# Fitting a nanobody to a greasy patch among charges

How does a binder cover exposed hydrophobic side chains when charged groups sit right beside them? Burying the first releases water favorably, while burying the second is costly unless they find new partners. This site, on a Tat pathway signal sequence domain protein from Actinomycetes, poses both problems at once.

Target: MSVSRFVKHTVPVALGGALATIALATAPASAASSGYVYSSGRGAEGWYYYGNGRVYANDIKVDGFGAVTQIFADDGRRLLTSVKDTGAKNGGSWKTPILFEGYHKIRACVYKTGHAPTKCGAMTRWHVD

Starting nanobody: QVQLVESGGGLVQAGDSLRLACAASGITVYNAVIGWFRQAPGKEREYIARIGARSNNAYYADSVKGRYTISRDNAKNTAYLQMNSLKPEDTANYYCAAAYRYYSGGTLIDKTYWGQGTQVTVSS

In silico complex, binder last:
Amino acid sequence: MSVSRFVKHTVPVALGGALATIALATAPASAASSGYVYSSGRGAEGWYYYGNGRVYANDIKVDGFGAVTQIFADDGRRLLTSVKDTGAKNGGSWKTPILFEGYHKIRACVYKTGHAPTKCGAMTRWHVD
Amino acid sequence: QVQLVESGGGLVQAGDSLRLACAASGITVYNAVIGWFRQAPGKEREYIARIGARSNNAYYADSVKGRYTISRDNAKNTAYLQMNSLKPEDTANYYCAAAYRYYSGGTLIDKTYWGQGTQVTVSS
């Protein structure tokens, strides 16, 4: 795995002002990561990680297909960015989009070069701060 | 038409500070998500920082946390990146980017804009 498995967590601290902010410095509580998404058949894995602003695609099956991860606006229709992974399994591929604030949807699919993605998994909704 | 124009790059020594500016036209920086990215020769473009639309919430990549500060001046329609304690590994082309959202004909449109970049070179 070329990226840390980071799950968003929030540490709500209300310990009398500035000391609460010190406790928050130990947690990346503001992470707006999508979690993992998979193509049907789980040949492709995708995610967005807040800490480095990357969207990832990882081809996790040796089956002649690549992986693609797609990010849509909240309507699930307007494709905003995508990233493909076509190489040998070596930690996947990534890019760094600039995304507007608000809810987005992400999914993973498989593809062959020159063809539309197939075996797309369910979309996962997440919030970008 | 939208333009983002970066300025403020140059040659500096390790430990120095620089302030980059991203002057925008055709959009308002208040209504945009503004981000900074960099790309060193032979490397992939790297996210550095962003500041949210209509908010002052700023987010930083781990590689620059504590050394860089993103800000904007809405009156000048300009975003800034303050870079302190510069290291030779900060040498790169630095790009400003914007995500902008608006209605057209009852439909939400998302647009992304990129500047042409400004070179920062940090000598040891």

Numbering runs sequentially along each chain, without an antibody scheme. Every structure and binding effect here is computed, and none is measured.

The target offers a hydrophobic loop, Ile98, Leu99 and Phe100, with Arg78, Glu101 and Asp129 nearby. The nanobody meets it with its three binding loops (CDR1, CDR2 and CDR3) and part of its framework. Each variant is built on and compared with the current lead, the best design so far, initially the starting nanobody.

## Arg50→Leu

The binder's Arg50, in CDR2, only grazes target Tyr48, Tyr50, Ile98, Val128 and Asp129. How does a leucine variant stack up against the current lead in predicted binding?

Result: Far behind it. No reliable bound arrangement emerges. Such light contacts hardly explain the loss, though a long, positive side chain may be needed near the target's Asp129.

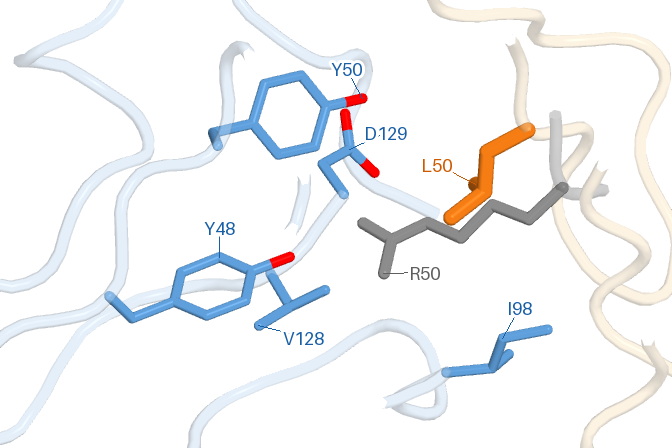
Arg50→Leu near target Tyr48, Tyr50, Ile98, Val128 and Asp129, with the old side chain gray, the new one orange and target residues blue. Here and below, any dashes link polar atoms that lie close in one sampled model; the discussion ignores those that don't recur across predictions.

## Asp110→Arg

In CDR3, Asp110 forms a salt bridge with target Arg78 and rests against target Leu80. Is the arginine variant predicted to be the better binder?

Result: No, predicted far worse, with no dependable pose. Reversing the charge probably turns attraction to the target's Arg78 into repulsion.

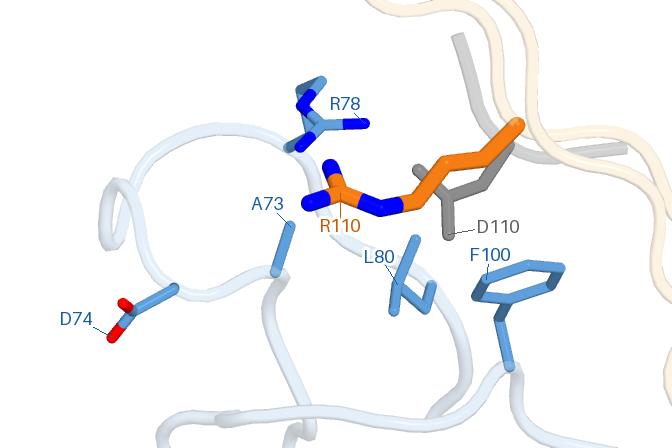
Asp110→Arg overlaid on the lead's pose, near target Arg78, Leu80 and Phe100.

## Arg50→Met/Tyr59→Arg

Both swaps lie in CDR2, where Arg50 makes its glancing contacts and Tyr59 lies against target Tyr50 and Asp129. Does the pair give better predicted affinity than the current lead has?

Result: No, far poorer, and the placement is uncertain. Position 50 again loses its charge, which could suffice, but the loss of the ring at 59 may also contribute.

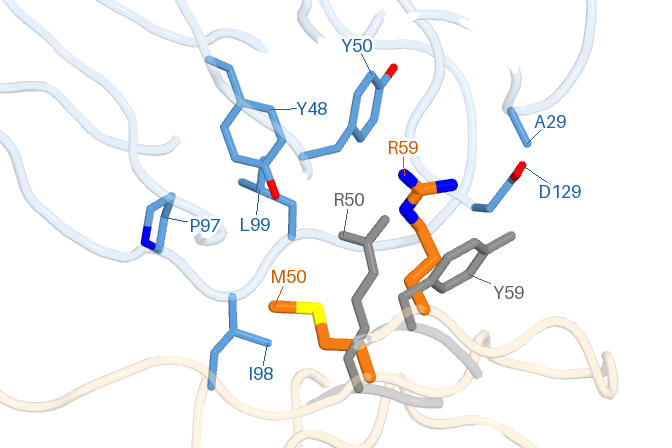
Arg50→Met/Tyr59→Arg near target Tyr48, Tyr50, Ile98, Leu99 and Asp129.

## Asn31→Ile/Asp110→Thr

CDR1's Asn31 just brushes target Phe100, while Asp110 pairs with target Arg78. Is this variant expected to be a tighter or a looser binder than the current lead?

Result: Much looser. The model cannot place it with confidence. Threonine cannot form a salt bridge, making it the likelier cause, although neither swap is tested alone.

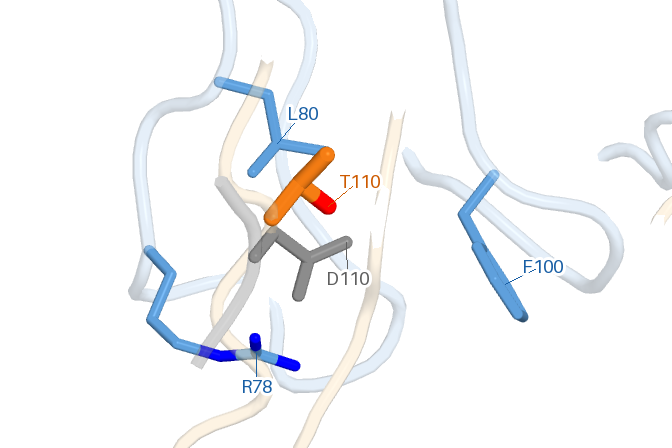
Asp110→Thr overlaid on the lead's pose, near target Arg78, Leu80 and Phe100.

## Ala99→Phe/Asp110→Met

CDR3's Ala99 nestles against target Ile98, Leu99 and Phe100, and Asp110 supplies the bridge to target Arg78. Do larger, hydrophobic replacements do anything to predicted binding?

Result: Yes, they weaken it greatly, leaving no trustworthy pose. The ring might crowd the target's loop, but the missing carboxylate could explain everything, so we learn little about position 99.

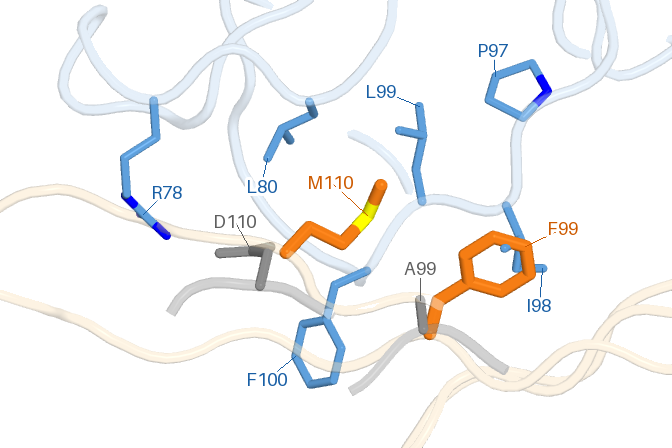
Ala99→Phe/Asp110→Met overlaid on the lead's pose, near target Arg78, Leu80, Ile98, Leu99 and Phe100.

## Leu108→Phe/Asp110→Gln

Both CDR3 residues engage target Arg78, Leu108 through a backbone hydrogen bond and Asp110 through its charge. Where does this variant stand against the current lead in modelled binding?

Result: Far behind, again without a settled pose. Glutamine can hydrogen-bond but is neutral, suggesting that polarity alone is insufficient at 110. The phenylalanine's share is unknown, and the starting nanobody remains the lead.

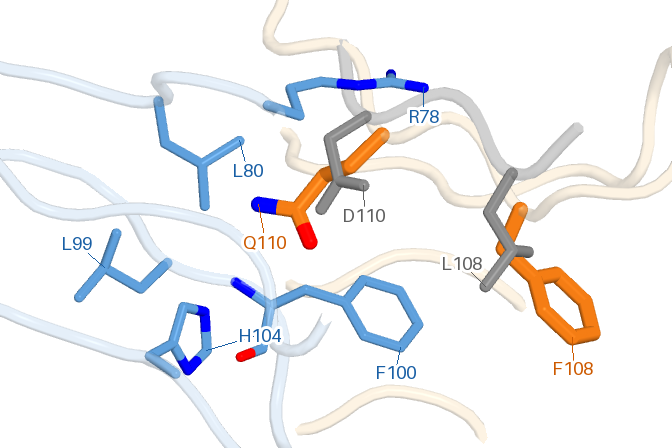
Leu108→Phe/Asp110→Gln near target Arg78, Leu80, Leu99 and Phe100.

## Tyr100→Arg

The binder's Tyr100, in CDR3, makes only marginal contact with target Phe100. Is the arginine variant predicted to bind better?

Result: Yes, predicted better, and it becomes the current lead. Arginine is just as marginal, and the gains appear elsewhere: binder Val33 meets target Glu101, binder Trp114 meets target Ile98, and binder Arg50 hydrogen-bonds to the backbone of target Leu99. The effect seems indirect, perhaps because CDR3 settles differently without the ring.

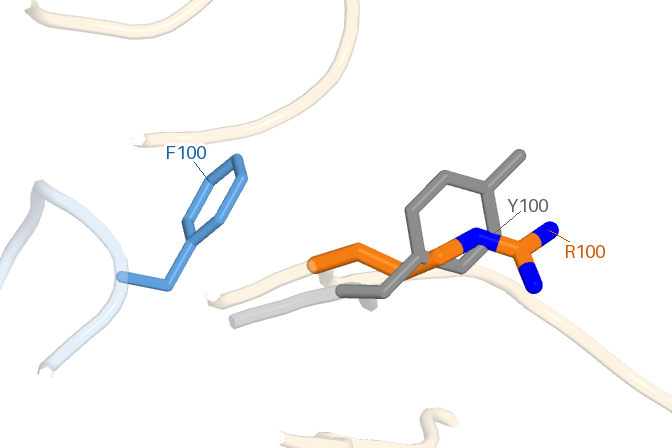
Tyr100→Arg beside target Phe100.

## Ala53→Arg

CDR2's Ala53 sits against target Phe100, and its backbone hydrogen-bonds to target Glu101. Does arginine here give better computed affinity than the current lead has?

Result: No, poorer affinity, so alanine stays. Arginine keeps both contacts and adds packing and a salt bridge with Glu101. In the framework, binder Asp62 gains a hold on target Gly51, while binder Glu44 loses target Trp94. The contacts do not clearly explain the decline; an exposed salt bridge may not repay the cost of immobilizing a long side chain.

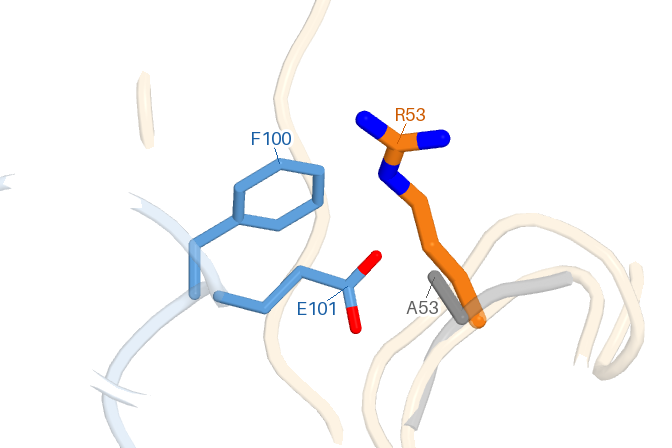
Ala53→Arg beside target Phe100 and Glu101.

## Gly52→Asn/Asn56→Gly

In CDR2, Gly52 skims target Glu101, and Asn56 has no lasting target contact. Relative to the current lead, is this variant predicted to bind more tightly or more loosely?

Result: More tightly, and both swaps are carried forward. The binder's new Asn52 lies against Glu101 and hydrogen-bonds to the backbone of target Asp129, while Gly56 stays clear of the target. Binder Phe37 picks up target Pro97, and binder Asp62 packs and pairs backbones with target Gly51. Binder Val33 loses Glu101, and binder Arg50 loses target Tyr50 and its bond to target Leu99.

The new amide plausibly anchors the loop, but glycine could also ease its turn, so the credit cannot be divided.

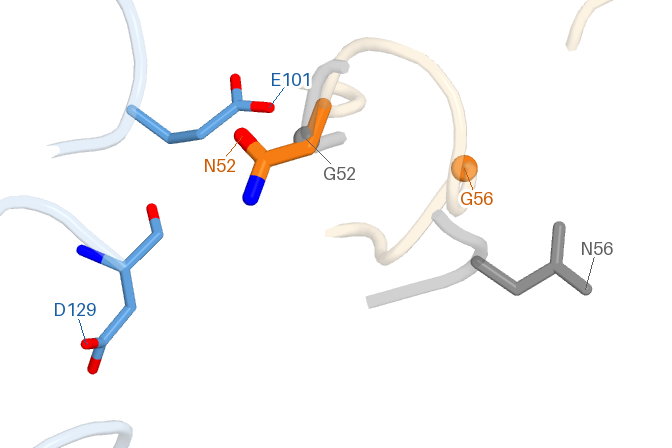
Gly52→Asn/Asn56→Gly near target Glu101 and Asp129.

## Leu108→Thr

In the current lead, CDR3's Leu108 has only slight contact with target Arg78. Does threonine do anything to predicted binding?

Result: Not really, it is neutral, and leucine stays. Threonine merely brushes target Asp75 and Arg78, so this side chain probably contributes little either way.

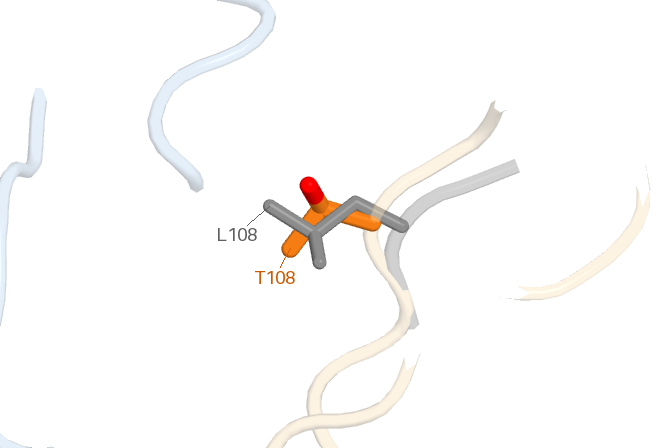
Close-up of the binder's Leu108→Thr swap.

## Ala99→Leu

The binder's Ala99 still presents a lone methyl group to target Ile98, Leu99 and Phe100. How does the leucine variant compare with the current lead in predicted binding?

Result: Ahead of it, making this the new lead. Leucine touches the same residues and probably buries their hydrophobic surface more fully. Binder Val33 gains target Ile98 as binder Ala97 loses it, and binder Phe37 leaves target Pro97. In CDR2, Asn52 trades packing on target Glu101 for a hydrogen bond, and Ser55 bonds to that glutamate too.

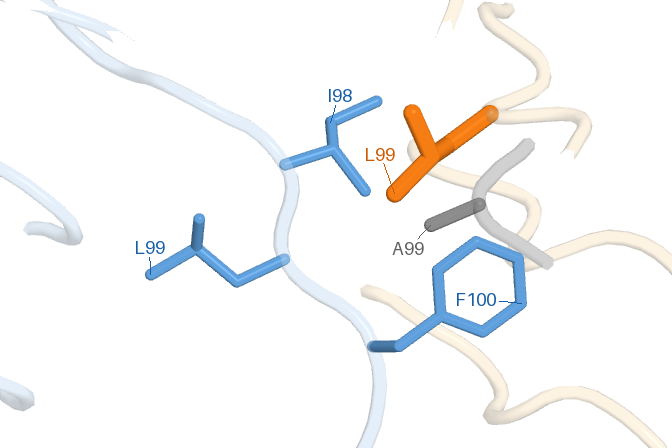
Ala99→Leu against target Ile98, Leu99 and Phe100.

## Asp110→His

The binder's Asp110 now touches target Leu80 and Phe100 while bridging to target Arg78. Is the histidine variant expected to be the better binder?

Result: No, predicted worse, so aspartate stays. Histidine keeps both packing contacts but loses the salt bridge. Even easing the like-charge approach between binder Arg101 and target Arg78 does not compensate. This single swap suggests that the negative charge itself matters.

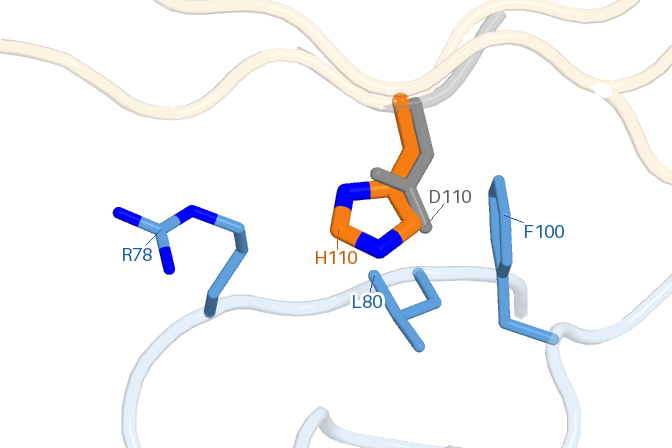
Asp110→His near target Arg78, Leu80 and Phe100.

## Leu108→Asn

The binder's Leu108 now rests against target Arg78. Does asparagine give better modelled affinity than the current lead has?

Result: No, about equal affinity, and the lead is unchanged. Asn108 keeps the contact and adds a hydrogen bond from its backbone to Arg78. At an exposed edge, such a bond may simply replace one to water.

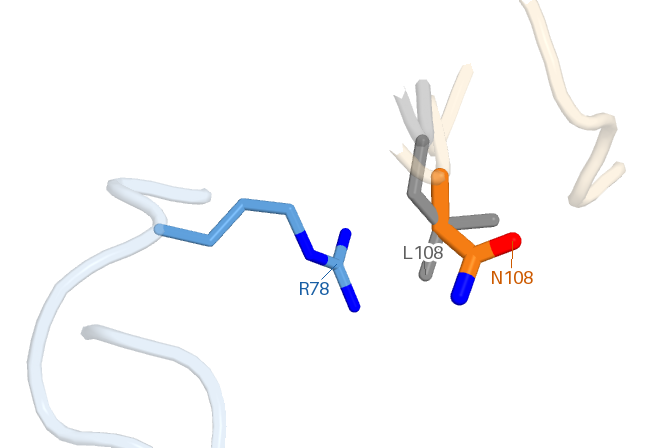
Leu108→Asn beside target Arg78.

## Leu108→Ile

This swap moves the branch point of the same binder side chain, which leans on target Arg78. Is predicted binding tighter or looser?

Result: Neither; it roughly matches the current lead, which keeps leucine. Isoleucine touches Arg78 likewise. With threonine and asparagine also tolerated, this position appears undemanding.

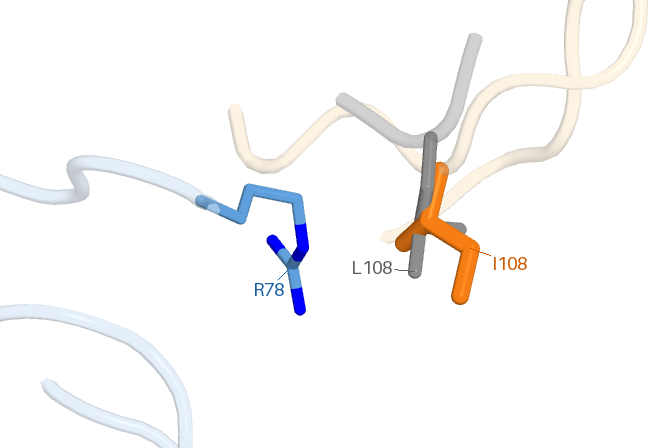
Leu108→Ile beside target Arg78.

## Arg100→Asp

The binder's Arg100, introduced earlier in CDR3, still only grazes target Phe100. Does reversing its charge do anything to computed binding?

Result: Not really, and arginine stays. Aspartate makes the same faint contact. The earlier gain therefore probably owes more to removing tyrosine than to adding a positive charge.

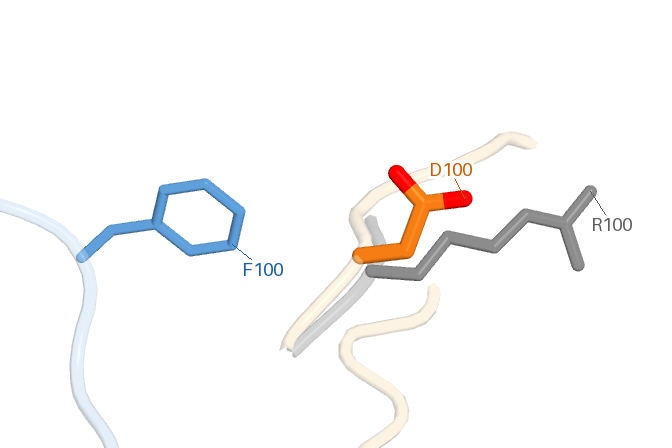
Arg100→Asp beside target Phe100.

## Tyr59→Phe

CDR2's Tyr59 lies against target Asp129, and phenylalanine removes only its hydroxyl. How does this variant stack up against the current lead in predicted binding?

Result: Roughly level, so tyrosine stays. The ring keeps its contact with Asp129, suggesting that the hydroxyl is dispensable.

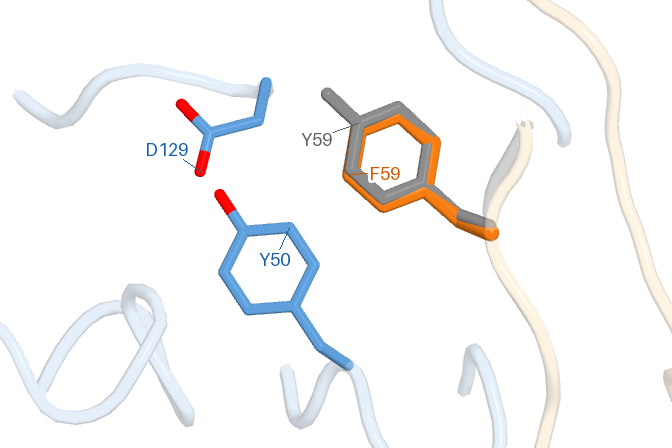
Tyr59→Phe near target Tyr50 and Asp129.

## Arg50→Lys

The binder's Arg50 now hydrogen-bonds to the backbone of target Asp129. Is the lysine variant predicted to be the better binder?

Result: No, predicted comparable, and arginine stays. Lysine bonds to the backbones of both target Leu99 and Asp129, while binder Asn52 loses its bond to Asp129 and gains packing on target Glu101. Unlike leucine and methionine, tried on the starting design, lysine keeps a positive hydrogen-bond donor, which is probably what this position needs.

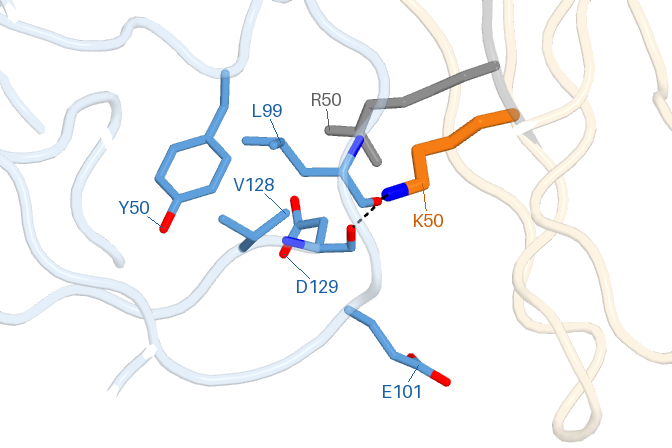
Arg50→Lys near target Tyr50, Leu99, Glu101, Val128 and Asp129.

## What this target wants

The best design carries Gly52→Asn/Asn56→Gly/Ala99→Leu/Tyr100→Arg. It is predicted to bind far better than the starting nanobody, with a confidently modelled interface.

Final nanobody: QVQLVESGGGLVQAGDSLRLACAASGITVYNAVIGWFRQAPGKEREYIARINARSGNAYYADSVKGRYTISRDNAKNTAYLQMNSLKPEDTANYYCAALRRYYSGGTLIDKTYWGQGTQVTVSS

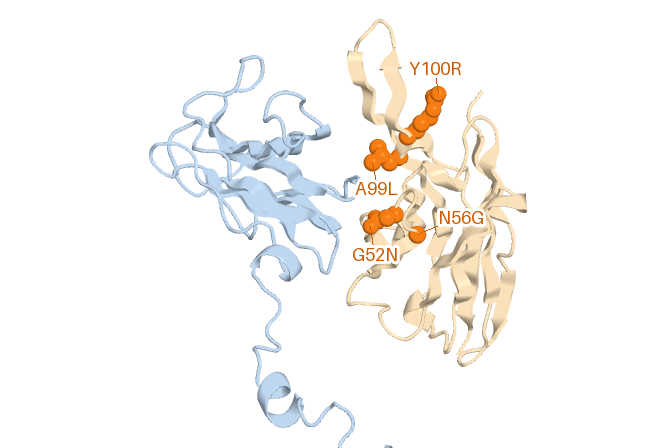
The final complex, with the target pale blue, the binder pale orange and the side chains that differ from the start as orange spheres.

The predictions favor hydrophobic cover for the target's Ile98, Leu99 and Phe100, with leucine at binder position 99 supported by Val33, Phe37 and Ala53. Framework residues widen the footprint, though no variant tests them: Glu44 meets target Trp94, Tyr47 meets target Asn52, Gly53 and Thr96, and Asp62 meets target Tyr49 and Gly51.

Around that core, they favor well-placed polar partners: aspartate at binder position 110 for target Arg78, and arginine or lysine at 50 for the backbone of target Asp129. Binder Asn52, introduced together with Gly56, bonds to that backbone and joins Ser55 in holding target Glu101. Either tyrosine or phenylalanine serves at binder position 59, while 108 accepts several modest side chains and 100 takes either charge.

The predictions argue against removing or reversing the binder's negative charge at 110, putting a hydrophobic residue at 50, restoring tyrosine at 100, or replacing the small Ala53 with arginine, even though that adds a salt bridge.